Substitutions in an antibody Fv against D-ribose pyranase

The target is a bacterial D-ribose pyranase, an enzyme that interconverts the pyranose and furanose forms of ribose.

Target sequence: MRKTSLLNSNISSVISKMGHTDMLAIGDCGLPIPKETERIDLALIKGVPGFIETLKAILEELQVEEVLIAKETEKVSPELFTEIKEIIKDTKITFISHEELKKELKDCKAVVRTGEQTPYANIILKSGVVF

Starting antibody Fv: VH: EVQLVESGAEVKKPGSSVKVSCKASGDSLYLVPVSWVRQAPGQGLEWMGGIFLIYGFENYAQKFQGRVTITADESTSTAYMELSSLRSEDTAVYYCARSSSEDDDSDEYYDGMVVWGQGTTVTVSS VL: QSALTQPASVSGSLGQSVTISCTGSSSDPDLMDNVSWYQQHPGKAPNLMIYDDIRISGVSNRFSGSKSGNTASLTISGLQAEDEADYYCSSKLLLLQDVFGGGTKLTVL

Co-folded model of the target and the binder:
């Protein structure tokens, strides 16, 4: 029996292979994903799964030292941004432009696509060290 | 190769409306922003508004707010722009344009207007 | 009018270089974060040349974009007759919030 709520084996497999400073992204339904980057497409229908529930599930498995968030996220989607801050607590946030975030996706181990329809609902999770 | 084909030229009277269509071939309009840009004779480019279907989101330039409606039909890969309460100053060429998508032959995603329709001339005269 | 200001015209001789400026209003500090350049020949649709400071695939390396402060610049080196066109800068403030400069007519002498 698994101890966490994360059931997706593709995501768990990526997390288990991530070293310190490797990156995993979670994006909304409209985030373009580079051809060379592994796409983990969870989008079932509009809004499902949501970005926040996906983030929570991944953070039960992945220890994160830093996140990259587009500066546009707070401007356009302030309620979502507030929810993100509550989830990541004291984790370091680096703000970049949305264009810079899209360029960084090429260096991610994977991008998890959600059904989220909130614009700029994207985050890059940089793996930390446990202990 | 993605192409955008617009509907034919229109001659309209002041106070009427015009609806221009923009049909994509080779690719869907669903995954990328689609914009409408106009150009009056001898004048510059003017962004009117756009639609991003996968988000269910549209927006308009302040100048056109209340007169322009932009819609799209996913099943036919066709975007529409309707401009109401036409005036002689609305005489222009109306372009649709879209951004790139991951189906394009590029390694990069550009939010700029990469693919343009041929333009639709709308003439407003008495 | 536009928040992006371009000169109405510029000229240069065959084989020379020319620079077209695009200056943003200081009232919006993010206006110049994402500037693009379009070329338009008479009777034709615009063509995207530079996105931010990246040259679009297939565009000659004679075209380059740069920015400093609230001014972006398009530089065209080795001018050719077919470079004679109108050039527009554009900014994307947020999703579906685009603006064009007034345009610059380039004459090749």
């Amino acid at each position: 029996m698994r101890k966490t709520s994360l059931l997706n084996s593709n995501i768990s497999s990526v997390i288990s292979k991530m070293g310190h400073t490797d990156m995993l992204a979670i994006g909304d339904c409209g985030l373009p994903i580079p051809k060379e980057t592994e796409r983990i497409d969870l989008a079932l229908i509009k809004g499902v799964p949501g970005f926040i529930e996906t983030l929570k599930a991944i953070l039960e498995e992945l220890q994160v030292e830093e996140v990259l968030i587009a500066k546009e996220t707070e401007k356009v989607s302030p309620e979502l941004f507030t929810e993100i801050k509550e989830i990541i607590k004291d984790t370091k946030i680096t703000f970049i432009s949305h264009e810079e975030l899209k360029k960084e996706l090429k260096d991610c181990k994977a991008v998890v696509r959600t059904g989220e329809q909130t614009p700029y609902a994207n985050i890059i999770l940089k793996s930390g060290v446990v202990f | 190769e993605v192409q955008l084909v617009e509907s034919g030229a229109e001659v309209k009277k002041p106070g009427s409306s015009v609806k221009v269509s923009c049909k994509a071939s080779g690719d869907s309009l669903y995954l990328v922003p689609v914009s409408w840009v106009r150009q009056a004779p001898g004048q510059g480019l003017e962004w009117m508004g756009g639609i991003f279907l996968i988000y269910g989101f549209e927006n308009y330039a302040q100048k056109f707010q209340g007169r322009v409606t932009i819609t799209a039909d996913e099943s036919t890969s066709t975007a529409y722009m309707e401009l109401s309460s036409l005036r002689s100053e609305d005489t222009a060429v109306y372009y649709c344009a879209r951004s790139s998508s991951e189906d394009d032959d590029s390694d990069e995603y550009y939010d700029g207007m990469v693919v343009w329709g041929q333009g639709t001339t709308v003439t407003v005269s008495s | 009018q536009s928040a992006l200001t371009q000169p109405a015209s510029v000229s240069g001789s065959l084989g020379q270089s020319v620079t077209i400026s695009c200056t943003g209003s200081s009232s919006d500090p993010d206006l110049m974060d994402n500037v693009s350049w379009y070329q338009q020949h008479p009777g034709k649709a615009p063509n995207l040349m530079i996105y931010d400071d990246i040259r679009i695939s297939g565009v000659s390396n004679r075209f380059s974009g740069s920015k400093s402060g609230n001014t972006a610049s398009l530089t065209i080196s080795g001018l050719q007759a077919e470079d004679e066109a109108d050039y527009y800068c554009s900014s994307k403030l947020l999703l579906l919030q685009d603006v064009f400069g007034g345009g610059t007519k380039l004459t090749v002498l």

The site spans target loops (D28 to K35, K46, Q117, P119 and Y120), lysine-rich helices (K71, E72, K75, V76, E99, K102, K103 and K106) and the strand residues R39 and R113.

All structures and binding effects here come from computation, not measurement. Antibody residues are marked heavy or light, and numbering is sequential along each chain. Each design makes one substitution in the parent, the best design so far, which at first is the starting Fv.

1. Problem: What happens when heavy Y55S shrinks a CDR-H2 tyrosine to serine? Solution: Predicted binding is weaker. The tyrosine hydrogen-bonds to target D28 and lies across two target loop segments, D28 to G30 and Q117 to P119. Serine bonds to the backbone of target Q117 and touches P119, but seems too short to span both segments. The salt bridge from light D33 to target K71 also goes, as does the contact of light L94 with target E72.

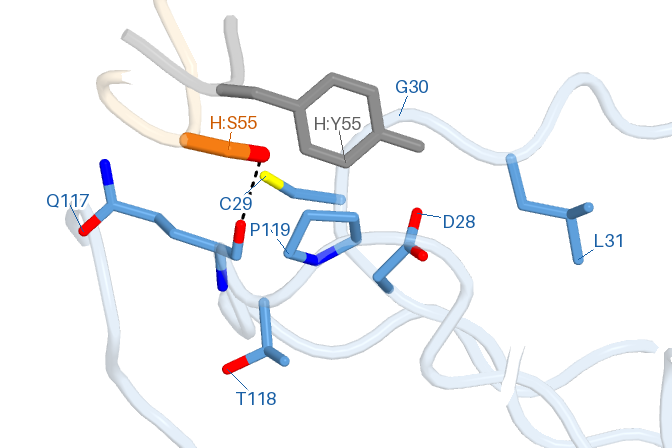
Heavy Y55S, with the old side chain gray, the new one orange, and target residues including D28, Q117 and P119 blue. Each close-up shows one of several predicted models, with close polar atoms joined by dashes; the text follows the consensus of the predictions, so the two can differ.

2. Problem: How does proline fare at the same position, in heavy Y55P? Solution: It is predicted to be very harmful. No reliable bound structure emerges, so the new contacts are unknown. Proline lacks the hydroxyl that bonds to target D28, and its rigid backbone may also distort the loop.

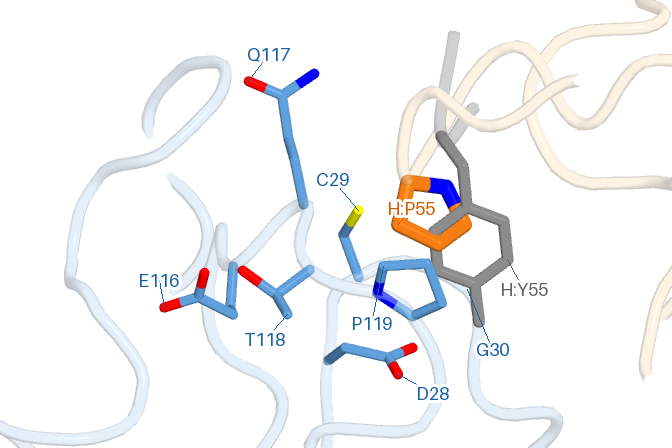
Heavy Y55P with target D28 to G30 and E116 to P119.

3. Problem: Does lengthening an acid in CDR-L2, with light D52E, matter? Solution: Predicted binding is about the same, and the parent stays. Aspartate only grazes target K103. Glutamate reaches it to form a salt bridge, but also approaches the negative target E99, so attraction and repulsion may cancel.

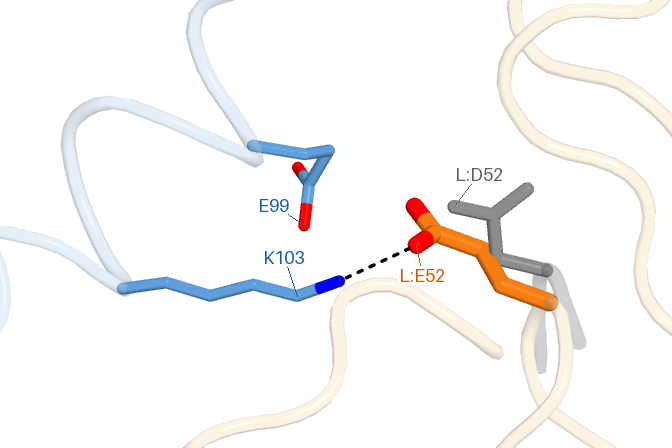
Light D52E with target E99 and K103.

4. Problem: What if light D52Q removes the charge instead? Solution: The substitution is predicted to be harmless, with no gain to carry forward. Glutamine exchanges the faint contact with target K103 for packing against target E99. A neutral amide avoids repulsion but cannot form a salt bridge, which may explain the even result.

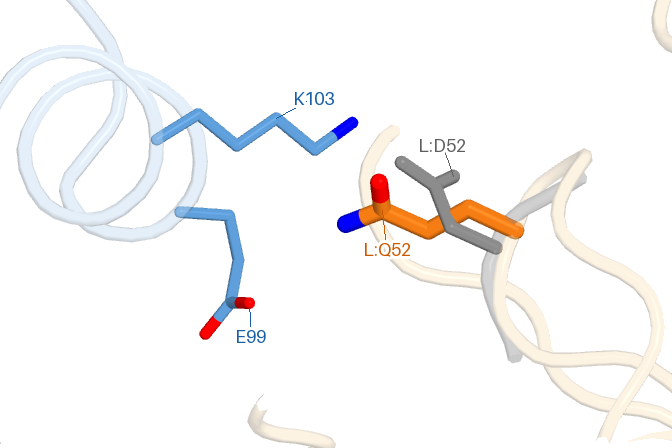
Light D52Q with target E99 and K103.

5. Problem: What does light D30W do by placing a large aromatic in CDR-L1? Solution: It leaves predicted binding essentially unchanged and is not kept. Aspartate forms a salt bridge with target K75, whereas tryptophan rests against target K71, E72 and K75. Covering the hydrocarbon stems of these helix side chains plausibly makes up for the lost charge pair.

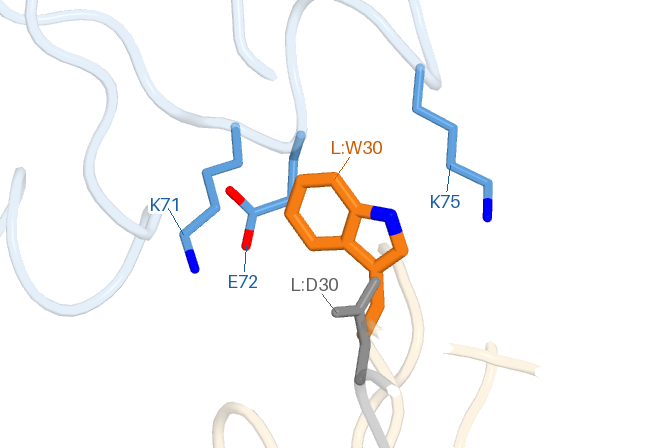
Light D30W with target K71, E72 and K75.

6. Problem: How does CDR-L2 respond to the proline of light D52P? Solution: There is no appreciable change in predicted binding, so the parent stands. The marginal contact with target K103 disappears and nothing lasting replaces it. With aspartate, glutamate, glutamine and proline all comparable, this position appears to contribute little.

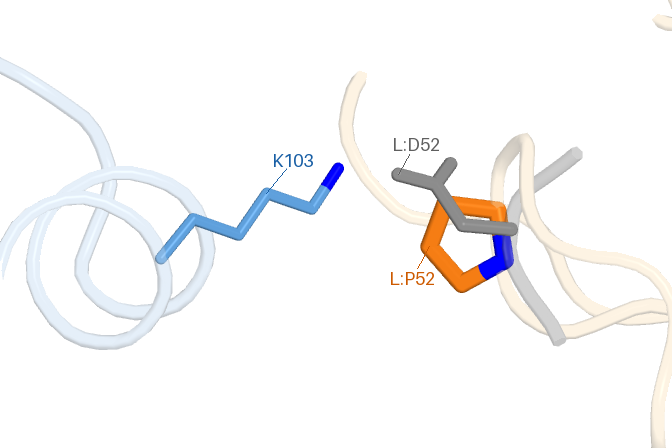
Light D52P with target K103.

7. Problem: In CDR-H3, what follows when heavy Y109M trades a ring for a flexible chain? Solution: The design is predicted to bind about as well as the parent, which is retained. Tyrosine sits against target P32 and I33. Methionine, also suited to a nonpolar patch, covers these and P34. Heavy D105 gains a salt bridge with target K35, without evident net benefit.

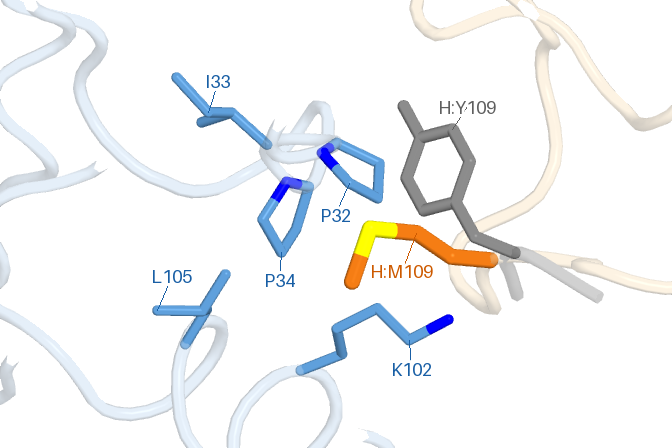
Heavy Y109M with target P32 to P34, K102 and L105.

8. Problem: And if heavy Y109S makes that side chain much smaller? Solution: This too is predicted to be harmless, though it is not adopted. Serine keeps the contact with target P32 and loses I33, suggesting that bulk here matters little in this parent.

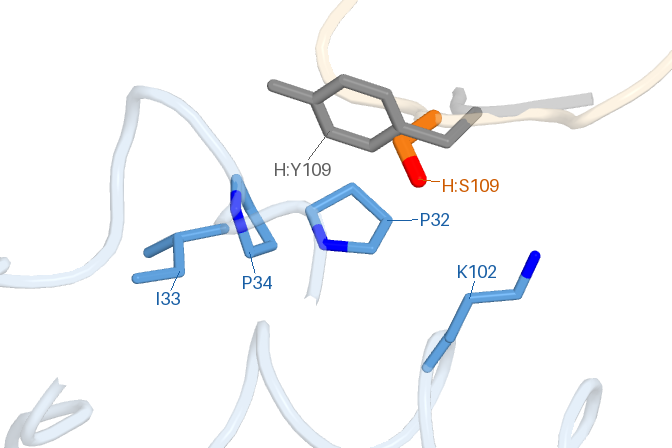
Heavy Y109S with target P32 to P34 and K102.

9. Problem: Back in CDR-H2, what is the effect of an amide, in heavy Y55Q? Solution: Predicted binding holds roughly level, and tyrosine stays. Glutamine packs less widely, against target G30, but preserves the hydrogen bond to D28 and adds one to the Q117 backbone. Elsewhere, heavy F52 meets target G30, while light D30 loses its bridge to target K75 and light L95 its packing on target P119. Suitable polar bonds can apparently stand in for the ring.

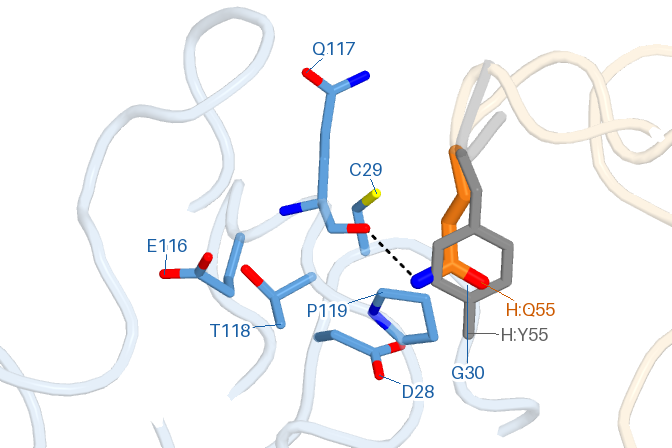
Heavy Y55Q with target residues including D28, G30 and Q117.

10. Problem: What comes of removing only the hydroxyl, with heavy Y55F? Solution: Predicted binding is far weaker. The complex cannot be modelled with confidence, so any explanation is an inference. Phenylalanine retains the ring but cannot hydrogen-bond to target D28 as tyrosine and glutamine do, and it may leave that carboxylate covered without a partner.

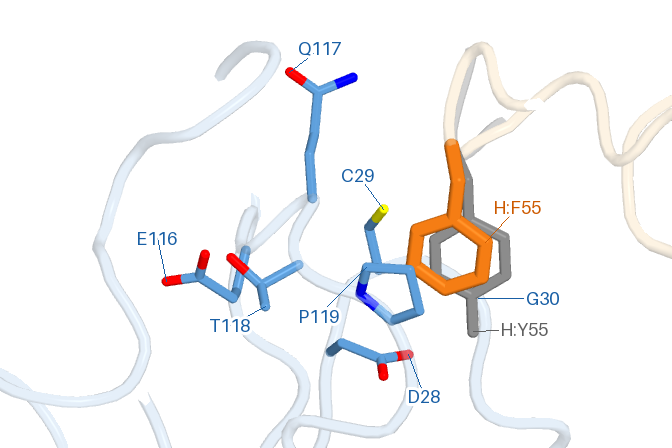
Heavy Y55F with target D28 to G30 and E116 to P119.

11. Problem: How does a positive charge do there, in heavy Y55R? Solution: Arginine is predicted to be strongly harmful. Although it could in principle pair with target D28, no dependable binding arrangement is found. Its length and charge may fit poorly in the space tyrosine occupies between the target loops.

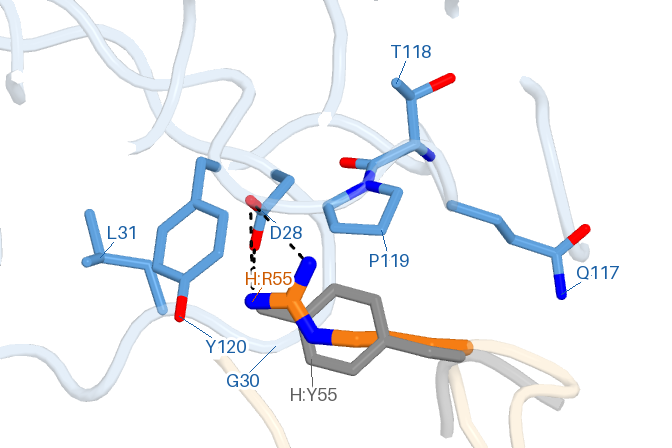
Heavy Y55R with target D28, G30, L31 and Q117 to Y120.

12. Problem: Nearby in CDR-H2, what happens when heavy F52K replaces phenylalanine with lysine? Solution: Predicted binding is stronger, and this design becomes the parent. Phenylalanine has no persistent target contact, and lysine only brushes target G30. An amine could suit the backbone carbonyls of that loop, but so faint a contact does not by itself explain the gain.

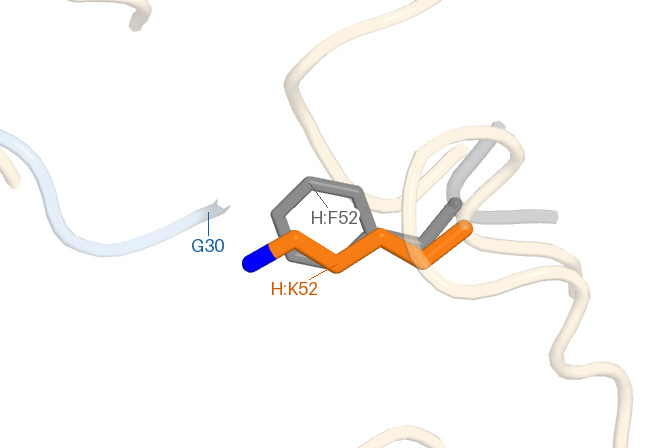
Heavy F52K with target G30.

13. Problem: What does heavy L31N do by making a CDR-H1 position polar? Solution: It is predicted to be helpful and joins heavy K52 in the parent. Leucine makes no lasting contact, while asparagine lightly touches target C29 and G30. Farther away, heavy Y109 gains a hydrogen bond to the backbone of target I33 and packing against I33 and P34. The benefit may therefore be indirect, through better seating along this target loop.

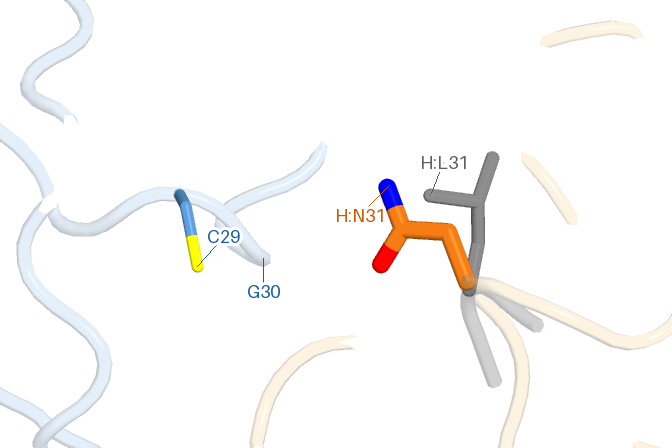
Heavy L31N with target C29 and G30.

14. Problem: How does this parent respond to the hydrophobic side chain of heavy K52L? Solution: Binding is predicted to be much weaker. In this parent the lysine hydrogen-bonds to the backbone of target G30. Leucine has no side-chain donor and makes no stable target contact, which points to the amine as the useful feature.

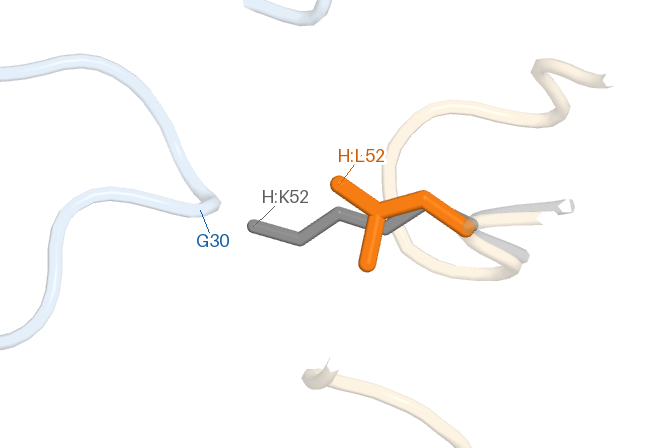
Heavy K52L with target G30.

15. Problem: What if heavy K52G removes that side chain altogether? Solution: Glycine is predicted to be very harmful, so lysine remains. The bond to target G30 is lost, along with the packing of heavy Y55 on target C29, heavy Y109 on target P34 and light L95 on target P119. Heavy Y30 now touches target K46 and light D52 bridges to target K103, but these do not compensate. The lysine may help hold the wider interface in register.

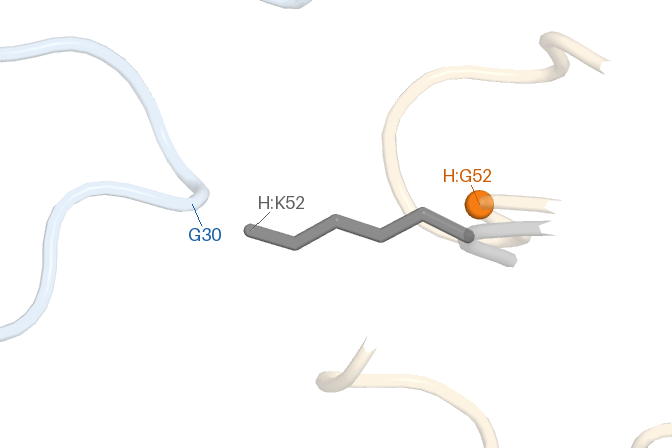
Heavy K52G with target G30.

16. Problem: What results when heavy G56D puts an acid in place of a CDR-H2 glycine? Solution: The substitution is predicted to be helpful and is carried forward. Glycine has no consistent contact with the target. Aspartate lies against target K46, forms a salt bridge with it and hydrogen-bonds to target Q117. The gain probably comes from a carboxylate that complements both the amine and the amide.

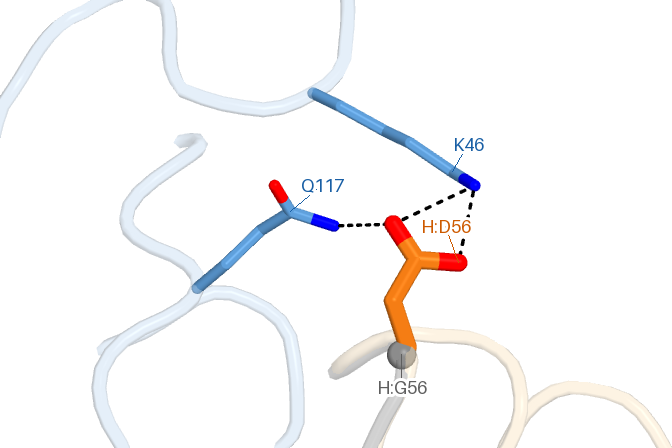
Heavy G56D with target K46 and Q117.

17. Problem: How does histidine compare at that position, in heavy D56H? Solution: Predicted binding is far weaker, and aspartate is kept. Histidine only skims target K46 and Q117, without the salt bridge or hydrogen bond, and heavy Y109 loses a backbone hydrogen bond with target K102. A bulkier, mostly neutral ring seems a poor replacement for the compact negative charge.

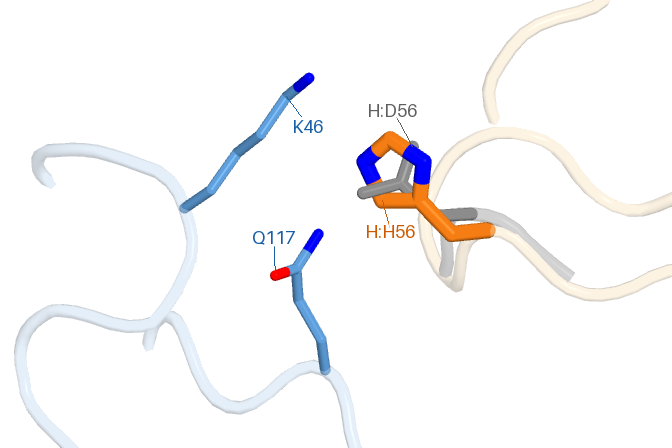
Heavy D56H with target K46 and Q117.

The best of the series is design 16, which combines heavy L31N, F52K and G56D with an unchanged light chain. Its predicted binding is far stronger than that of the starting Fv, and its interface is modelled with confidence.

Final sequence: VH: EVQLVESGAEVKKPGSSVKVSCKASGDSLYNVPVSWVRQAPGQGLEWMGGIKLIYDFENYAQKFQGRVTITADESTSTAYMELSSLRSEDTAVYYCARSSSEDDDSDEYYDGMVVWGQGTTVTVSS VL: QSALTQPASVSGSLGQSVTISCTGSSSDPDLMDNVSWYQQHPGKAPNLMIYDDIRISGVSNRFSGSKSGNTASLTISGLQAEDEADYYCSSKLLLLQDVFGGGTKLTVL

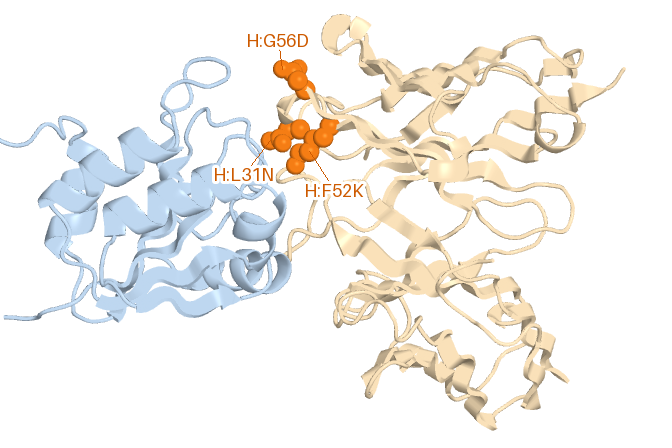
The whole final complex, with the target pale blue, the antibody pale orange and the side chains that differ from the start as orange spheres.

What does this target want from a binder? The predictions favor well-placed polar groups in CDR-H2: lysine at heavy 52 for the backbone of target G30, aspartate at heavy 56 for target K46 and Q117, and a neutral hydrogen-bond donor at heavy 55 long enough to reach target D28, either tyrosine or glutamine. They also prefer asparagine to leucine at heavy 31, perhaps indirectly.

Around this core, the final model pairs antibody acids with target bases: heavy E102 with R39, heavy D111 with K102, light D30 with K75, light D33 with K71 and light D53 with K103. Packing comes from heavy I54 on target C29, heavy Y109 on target P32 to P34, light Y51 on target E99, and light L94 and L95 around target Y120. Most of these positions are not varied, so their individual worth is unknown. Light 30, light 52 and heavy 109 tolerate the alternatives tried in the starting Fv, without predicted gain.

The predictions disfavor serine at heavy 55, and proline, phenylalanine or arginine there even more. They also weigh heavily against exchanging heavy K52 for leucine or glycine, or heavy D56 for histidine.